User: The target is dynein light chain Tctex-type 1, a small subunit of the cytoplasmic dynein motor, and the binder is a nanobody.

Target sequence: MDENLNSIVSEETTFPVDDVSKIIKSAVEEVIERNTYQHSKVKQWSDKIVEQVLNHLKDLNKSFKYITTCVIMQKNGAGFHTASSCFWDPATDGSCTVRWENKSMYCIISVFGLAI

Starting nanobody: QVQLQESGGGLVQAGGSLRLSCAASGRISSNYAMGWFRQAPGTEREFVAAIYRKIDLSYYADSVKGRFTISIDKAKNTVYLQMNSLKPEDTAVYYCAAGEHLRLPGSQLYWGQGTQVTVSS

The predicted pose of the binder on its target:
Amino acid sequence: MDENLNSIVSEETTFPVDDVSKIIKSAVEEVIERNTYQHSKVKQWSDKIVEQVLNHLKDLNKSFKYITTCVIMQKNGAGFHTASSCFWDPATDGSCTVRWENKSMYCIISVFGLAI
Amino acid sequence: QVQLQESGGGLVQAGGSLRLSCAASGRISSNYAMGWFRQAPGTEREFVAAIYRKIDLSYYADSVKGRFTISIDKAKNTVYLQMNSLKPEDTAVYYCAAGEHLRLPGSQLYWGQGTQVTVSS
Repeated sequence: MDENLNSIVSEETTFPVDDVSKIIKSAVEEVIERNTYQHSKVKQWSDKIVEQVLNHLKDLNKSFKYITTCVIMQKNGAGFHTASSCFWDPATDGSCTVRWENKSMYCIISVFGLAI
Repeated sequence: QVQLQESGGGLVQAGGSLRLSCAASGRISSNYAMGWFRQAPGTEREFVAAIYRKIDLSYYADSVKGRFTISIDKAKNTVYLQMNSLKPEDTAVYYCAAGEHLRLPGSQLYWGQGTQVTVSS
């Protein structure tokens, strides 16, 4: 149950997972929605996605430091796995990972937020 | 180019409710947020609530969470602020605002003229 200290730690000091998920999905859709994988463009796409995500994160909550990562991978049958682990404050800090794909590529975006 | 017109302000007893409206005229980018700020005499204008049109995301100042609800009618280009459980400290002029990022410093915002909300004890 979360009615004790975690309930008192308001939404301003709690990582807003659902809001962050919406921000990530919108950024990916806007930047790469219909494009086919192009090695020459993935740097531009990933930079733009991260920029849009960070700008919206700044608008949401000034009490967090954020780390945003973006991986774009061509669909070619190769296996791929990532993992992360954090020493942080589980009452306030959090993360959100969105796995997006189209016909030719995967896009995996993670946001980590540390309350300050 | 964008004009914002607030309505719905007035006098209400503590514990009561009011609904503010902000109608936008002109073209509003789908990337724009619309929302509300308020200013009491002798204080700085403070953020109240905002809603993003494109990502269907809303957020609130801590002082109003659970009491205020922002919504939008995209067809009418009108944003609403339902204010419940009003307190005397909610007394202020409420301003509608629009722009890409309402809380990011340096953002260019369009502003309405404001509507007075007075909450009596």

What is the site like?

Expert: It lies mainly on two helical stretches of the target, D19 to E30 and Q52 to L60, with a few loop residues alongside. It mixes charged, polar and hydrophobic side chains. Numbering runs sequentially along each chain, with no antibody scheme applied. All structures and binding effects here are computed, not measured.

User: Call the best design so far the parent. Is the R103H variant predicted to bind more tightly than the starting parent?

Expert: No, about as tightly, so the swap is not kept. It replaces a long, positive arginine in the binder's CDR3 with a shorter, mostly neutral ring. Neither design is placed reliably on the target, so their contacts cannot be compared.

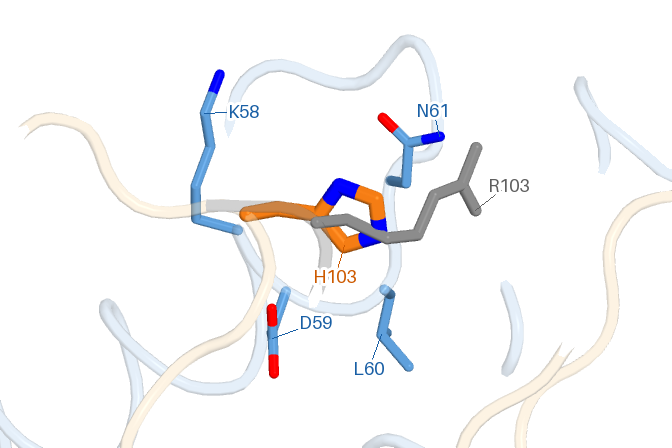
Binder swap R103H, with the old side chain in gray, the new one in orange, and target K58, D59, L60 and N61 in blue. In every panel, a dashed line is a polar contact in that particular model; the discussion ignores those that don't recur across predictions.

User: How should I55L/L57N rank against the parent in predicted binding?

Expert: Below it. In the binder's CDR2, one swap moves the branch point of a hydrophobic side chain and the other introduces a polar amide. Both poses are uncertain, and neither swap can be blamed individually.

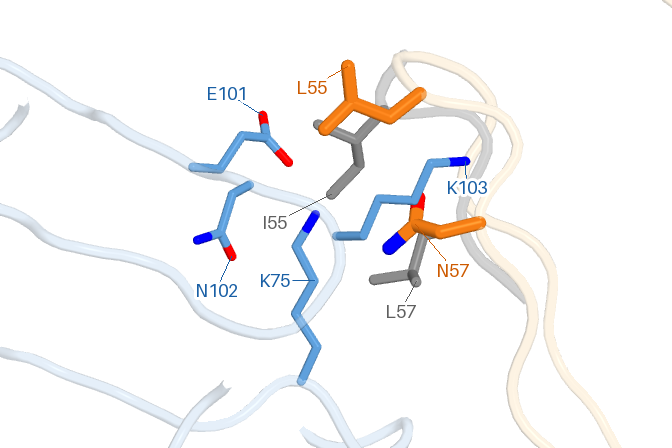
I55L/L57N, with the old binder laid onto the new pose and target K75, E101, N102 and K103 drawn.

User: Is I55H expected to increase affinity?

Expert: No, a decrease is expected. Binder position 55 may prefer isoleucine's hydrophobic shape to a polar ring, though there is no dependable pose to support that inference.

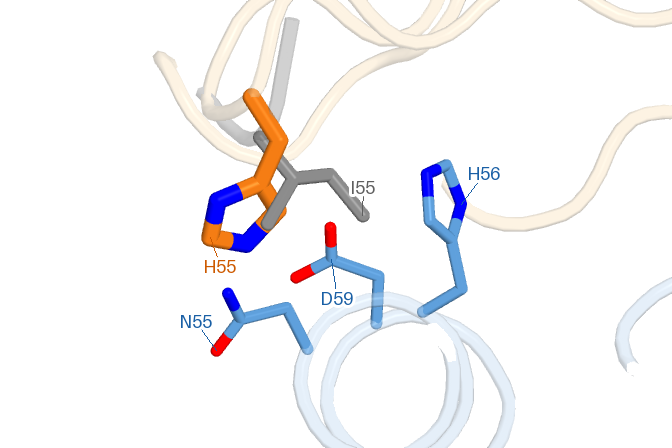
I55H, with the old binder laid onto the new pose and target N55, H56 and D59 drawn.

User: Is the L57F variant predicted to bind more tightly than the parent?

Expert: No, less tightly. Phenylalanine keeps this CDR2 position hydrophobic but is larger and flatter than leucine. Hydrophobicity alone seems insufficient, although the binder's placement is too uncertain to say why.

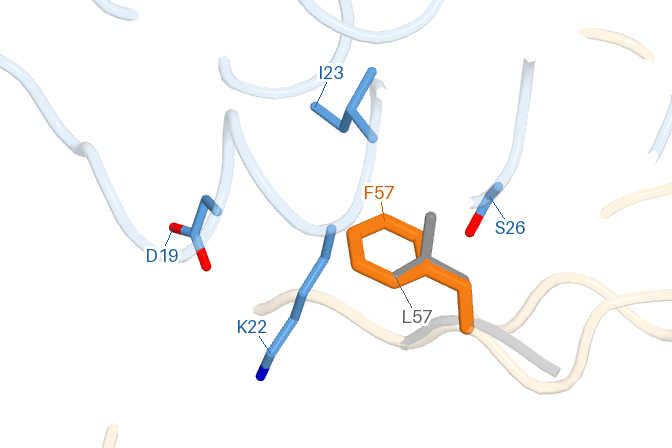
L57F, with the old binder laid onto the new pose and target D19, K22, I23 and S26 drawn.

User: Where does L57K rank in modelled binding?

Expert: Below the parent. Lysine puts a flexible, charged chain at the same binder position. No trustworthy contacts explain the drop, but losing with both a ring and a charge suggests that leucine's compact, aliphatic shape matters.

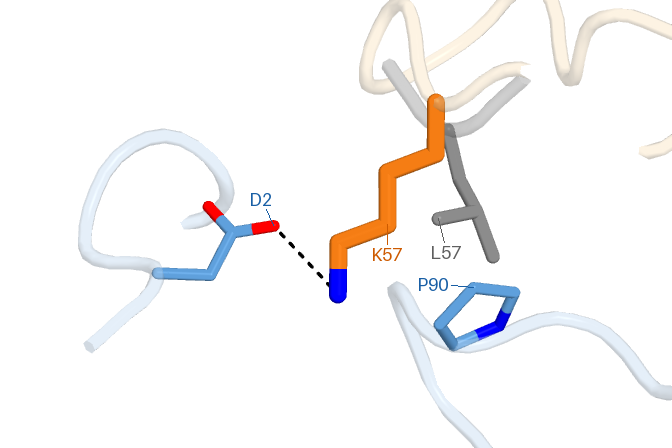
L57K, with the old binder laid onto the new pose and target D2 and P90 drawn.

User: Should K54M be expected to raise affinity?

Expert: No, it is expected to lower it. Methionine keeps much of lysine's length at this CDR2 position and removes its positive charge. The charge may be useful, but neither structure is reliable enough to identify a partner.

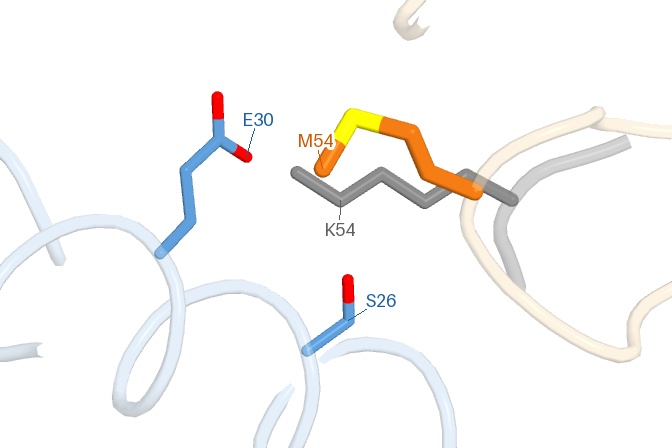
K54M, shown with target S26 and E30.

User: Does the K54S variant bind more tightly in the predictions?

Expert: No, less tightly. Serine is polar but has neither lysine's reach nor its charge. The pose is still unresolved, and the starting nanobody remains the parent.

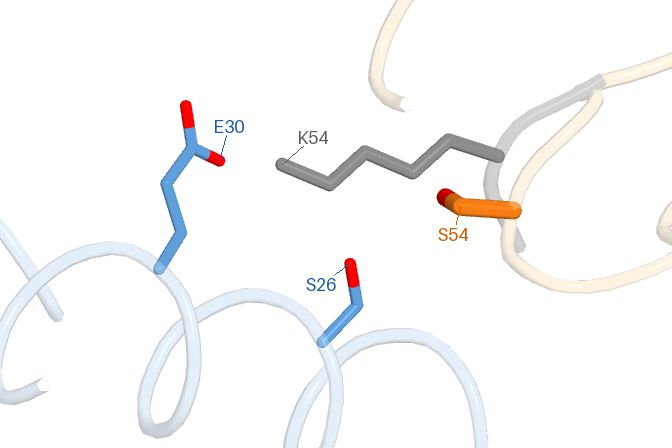
K54S, shown with target S26 and E30.

User: How should H101Y rank against the parent?

Expert: Above it in predicted binding, so it becomes the new parent. With histidine at this CDR3 position, the binder has no settled placement. With tyrosine it has one, and the new ring rests against target N55, H56 and D59. The larger aromatic side chain plausibly covers this part of the helix better and helps anchor the loop.

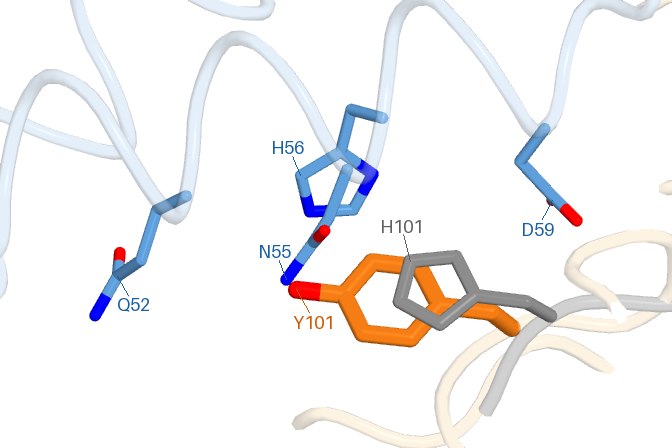
H101Y, shown with target Q52, N55, H56 and D59.

User: Is Y52W/L102G expected to increase affinity?

Expert: No, a large decrease is expected. In the parent, CDR2 residue Y52 lies against target H56 and hydrogen-bonds to target D59, while CDR3 residue L102 bonds to that same aspartate through its backbone. The variant can no longer be placed with confidence. Tryptophan adds bulk and lacks tyrosine's hydroxyl, and glycine may loosen the loop. Either or both could be responsible.

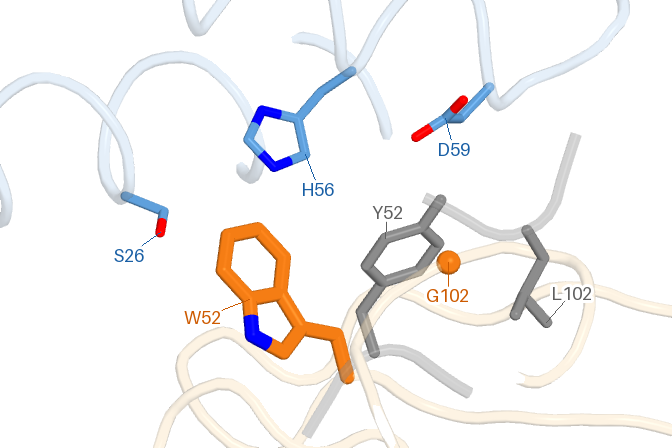
Y52W/L102G, shown with target S26, H56 and D59.

User: Is the R103G variant predicted to bind more tightly than the parent?

Expert: No, far less tightly. Binder R103 makes a backbone hydrogen bond to target D59, sits against target D59 and N61, and hydrogen-bonds to the backbone of target L60. With glycine, the pose becomes unreliable. Removing the side chain probably costs packing and frees a stretch of backbone that needs to stay in position.

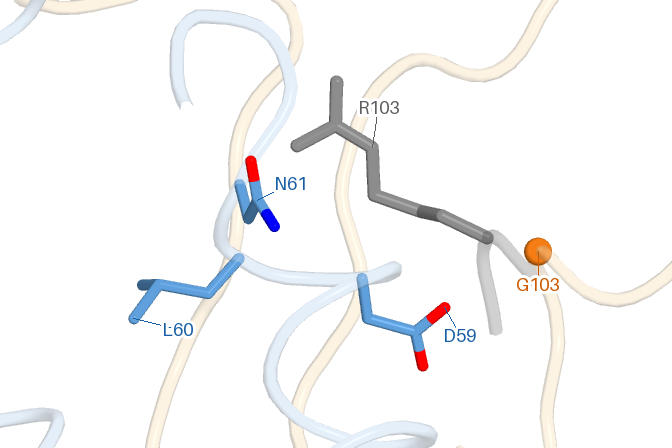
R103G, shown with target D59, L60 and N61.

User: Where does L57Y/Y101F rank in predicted binding?

Expert: Far below the parent. There, binder L57 touches target D19 and I23, and binder Y101 covers target N55, H56 and D59. The variant has no dependable pose. One swap introduces a bulky ring and the other removes a hydroxyl, and this design cannot separate their effects.

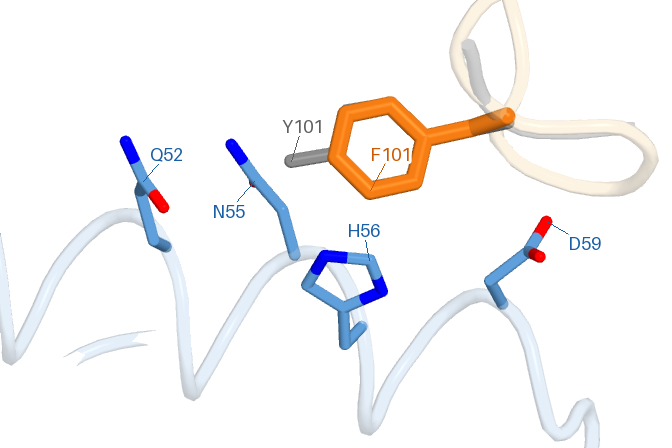
The Y101F swap, shown with target Q52, N55, H56 and D59.

User: Is K54N expected to increase affinity?

Expert: No, essentially no change is expected, and lysine stays. Binder K54 forms a salt bridge with target E30, whereas asparagine only grazes target S26 and E30. The bridge therefore seems dispensable in this parent, so lost charge is an incomplete explanation for K54M and K54S. Those swaps are made on a different parent, and the contacts do not show why asparagine fares better.

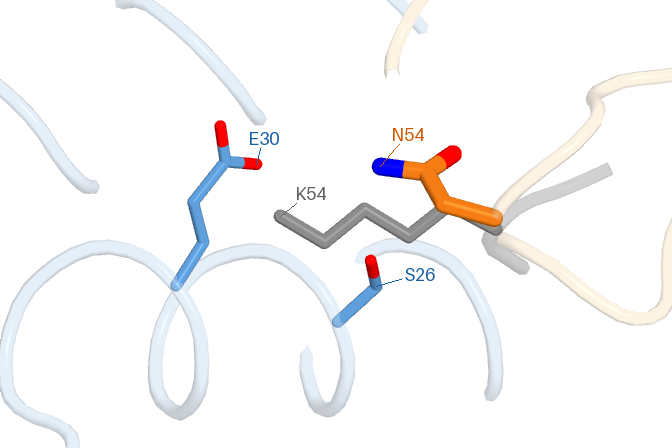
K54N, shown with target S26 and E30.

User: Does the Y52K/R103H variant bind more tightly in the predictions?

Expert: Yes, more tightly, and both swaps carry forward. At binder position 52, lysine keeps the packing against target H56, adds a hydrogen bond to it, and replaces tyrosine's hydrogen bond to target D59 with a salt bridge.

Binder H103 retains arginine's backbone bond to target D59 and its packing against target D59 and N61, but bonds to the target backbone at D59 instead of L60. Nearby, binder L104 loses a backbone bond to target D59. The new charge pair is an appealing explanation, especially as R103H alone is neutral in the starting nanobody, but neither swap is isolated on this parent.

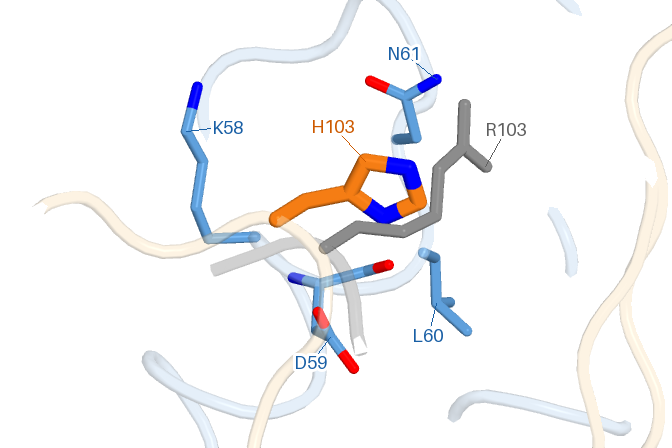
The R103H swap, shown with target K58, D59, L60 and N61.

User: How should I55R/Y59F rank against the parent?

Expert: Far below it in predicted binding. In the parent's CDR2, I55 nestles against target K22 and I23, while Y59 hydrogen-bonds to target D59 and contacts both it and target L60. After the swaps, the binder's placement is uncertain. Arginine would bring positive charge near target K22, and phenylalanine lacks the hydroxyl for the hydrogen bond. Both are plausible costs, with unknown shares.

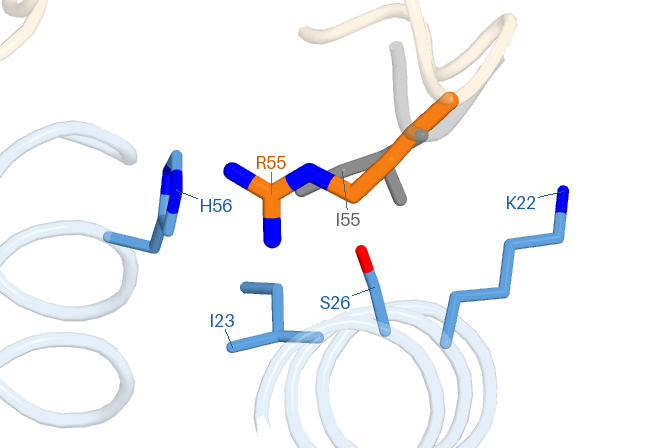
The I55R swap, with the variant laid onto the earlier design's pose and target K22, I23, S26 and H56 drawn.

User: Is L102F expected to increase affinity?

Expert: Yes, an increase is expected, and this design becomes the parent. Leucine and phenylalanine make the same backbone hydrogen bond to target D59, so the residue's own contacts do not explain the gain. Elsewhere, binder D56 gains a backbone hydrogen bond to target K22, and binder L104 settles against target D59. The ring may help indirectly by adjusting how the loops sit.

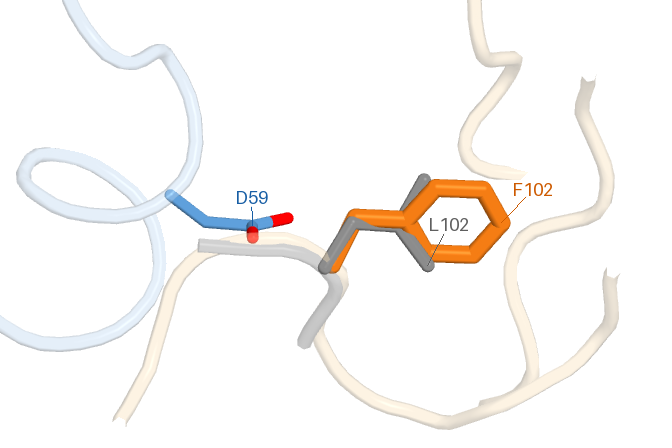
L102F, shown with target D59.

User: Is the L57Y variant predicted to bind more tightly than the parent?

Expert: No, far less tightly, so leucine stays. Tyrosine keeps leucine's contacts with target D19 and I23 and also reaches target L60. However, binder D56 loses its backbone bond to target K22, and binder L104 loses its packing against target D59. The larger ring may gain its extra contact by disturbing the surrounding fit. This swap could also account for the drop with L57Y/Y101F, leaving the effect of Y101F unknown.

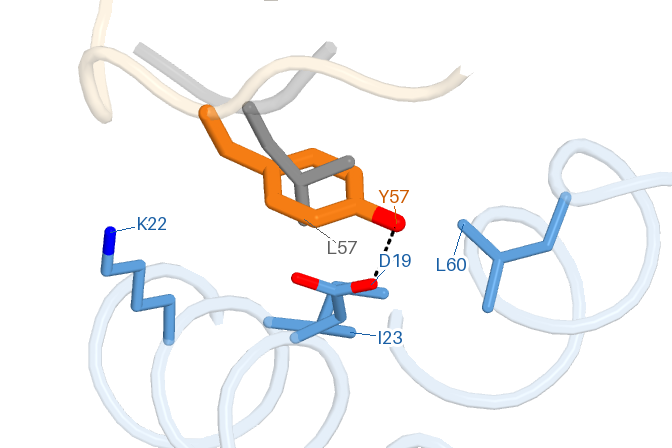
L57Y, shown with target D19, K22, I23 and L60.

User: Which design is best overall?

Expert: The one carrying Y52K/H101Y/L102F/R103H. Its predicted binding is far better than the starting nanobody's, and its interface is modelled with confidence.

Final sequence: QVQLQESGGGLVQAGGSLRLSCAASGRISSNYAMGWFRQAPGTEREFVAAIKRKIDLSYYADSVKGRFTISIDKAKNTVYLQMNSLKPEDTAVYYCAAGEYFHLPGSQLYWGQGTQVTVSS

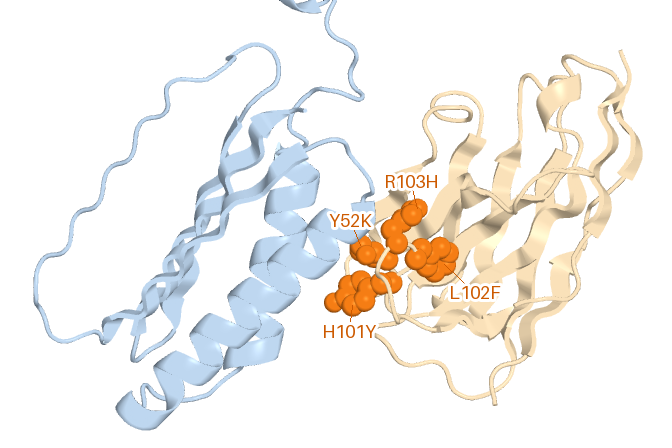
The whole final complex, with the target in pale blue, the binder in pale orange, and the side chains that differ from the start as orange spheres.

User: What does this target want from a binder?

Expert: The predictions favor surrounding target D59 and its neighbor H56 from both CDR2 and CDR3. In CDR2, that means a positive K52 for the salt bridge and Y59 for a hydrogen bond and packing, though both positions are changed only in paired swaps. In CDR3, they favor tyrosine at 101 against the helix, phenylalanine over leucine at 102, and histidine or arginine at 103, with the backbone at 102 and 103 bonding to the aspartate and L104 packing alongside.

Around target I23, the predictions favor branched aliphatic side chains, as in binder I55 and L57. Target E30 pairs with binder N31 and K54, although asparagine is tolerated at 54.

They disfavor aromatic rings or lysine at binder position 57, histidine at 55 and glycine at 103, as well as methionine or serine at 54, at least in the starting nanobody. Added bulk fares poorly when it gains one contact at the expense of those around it.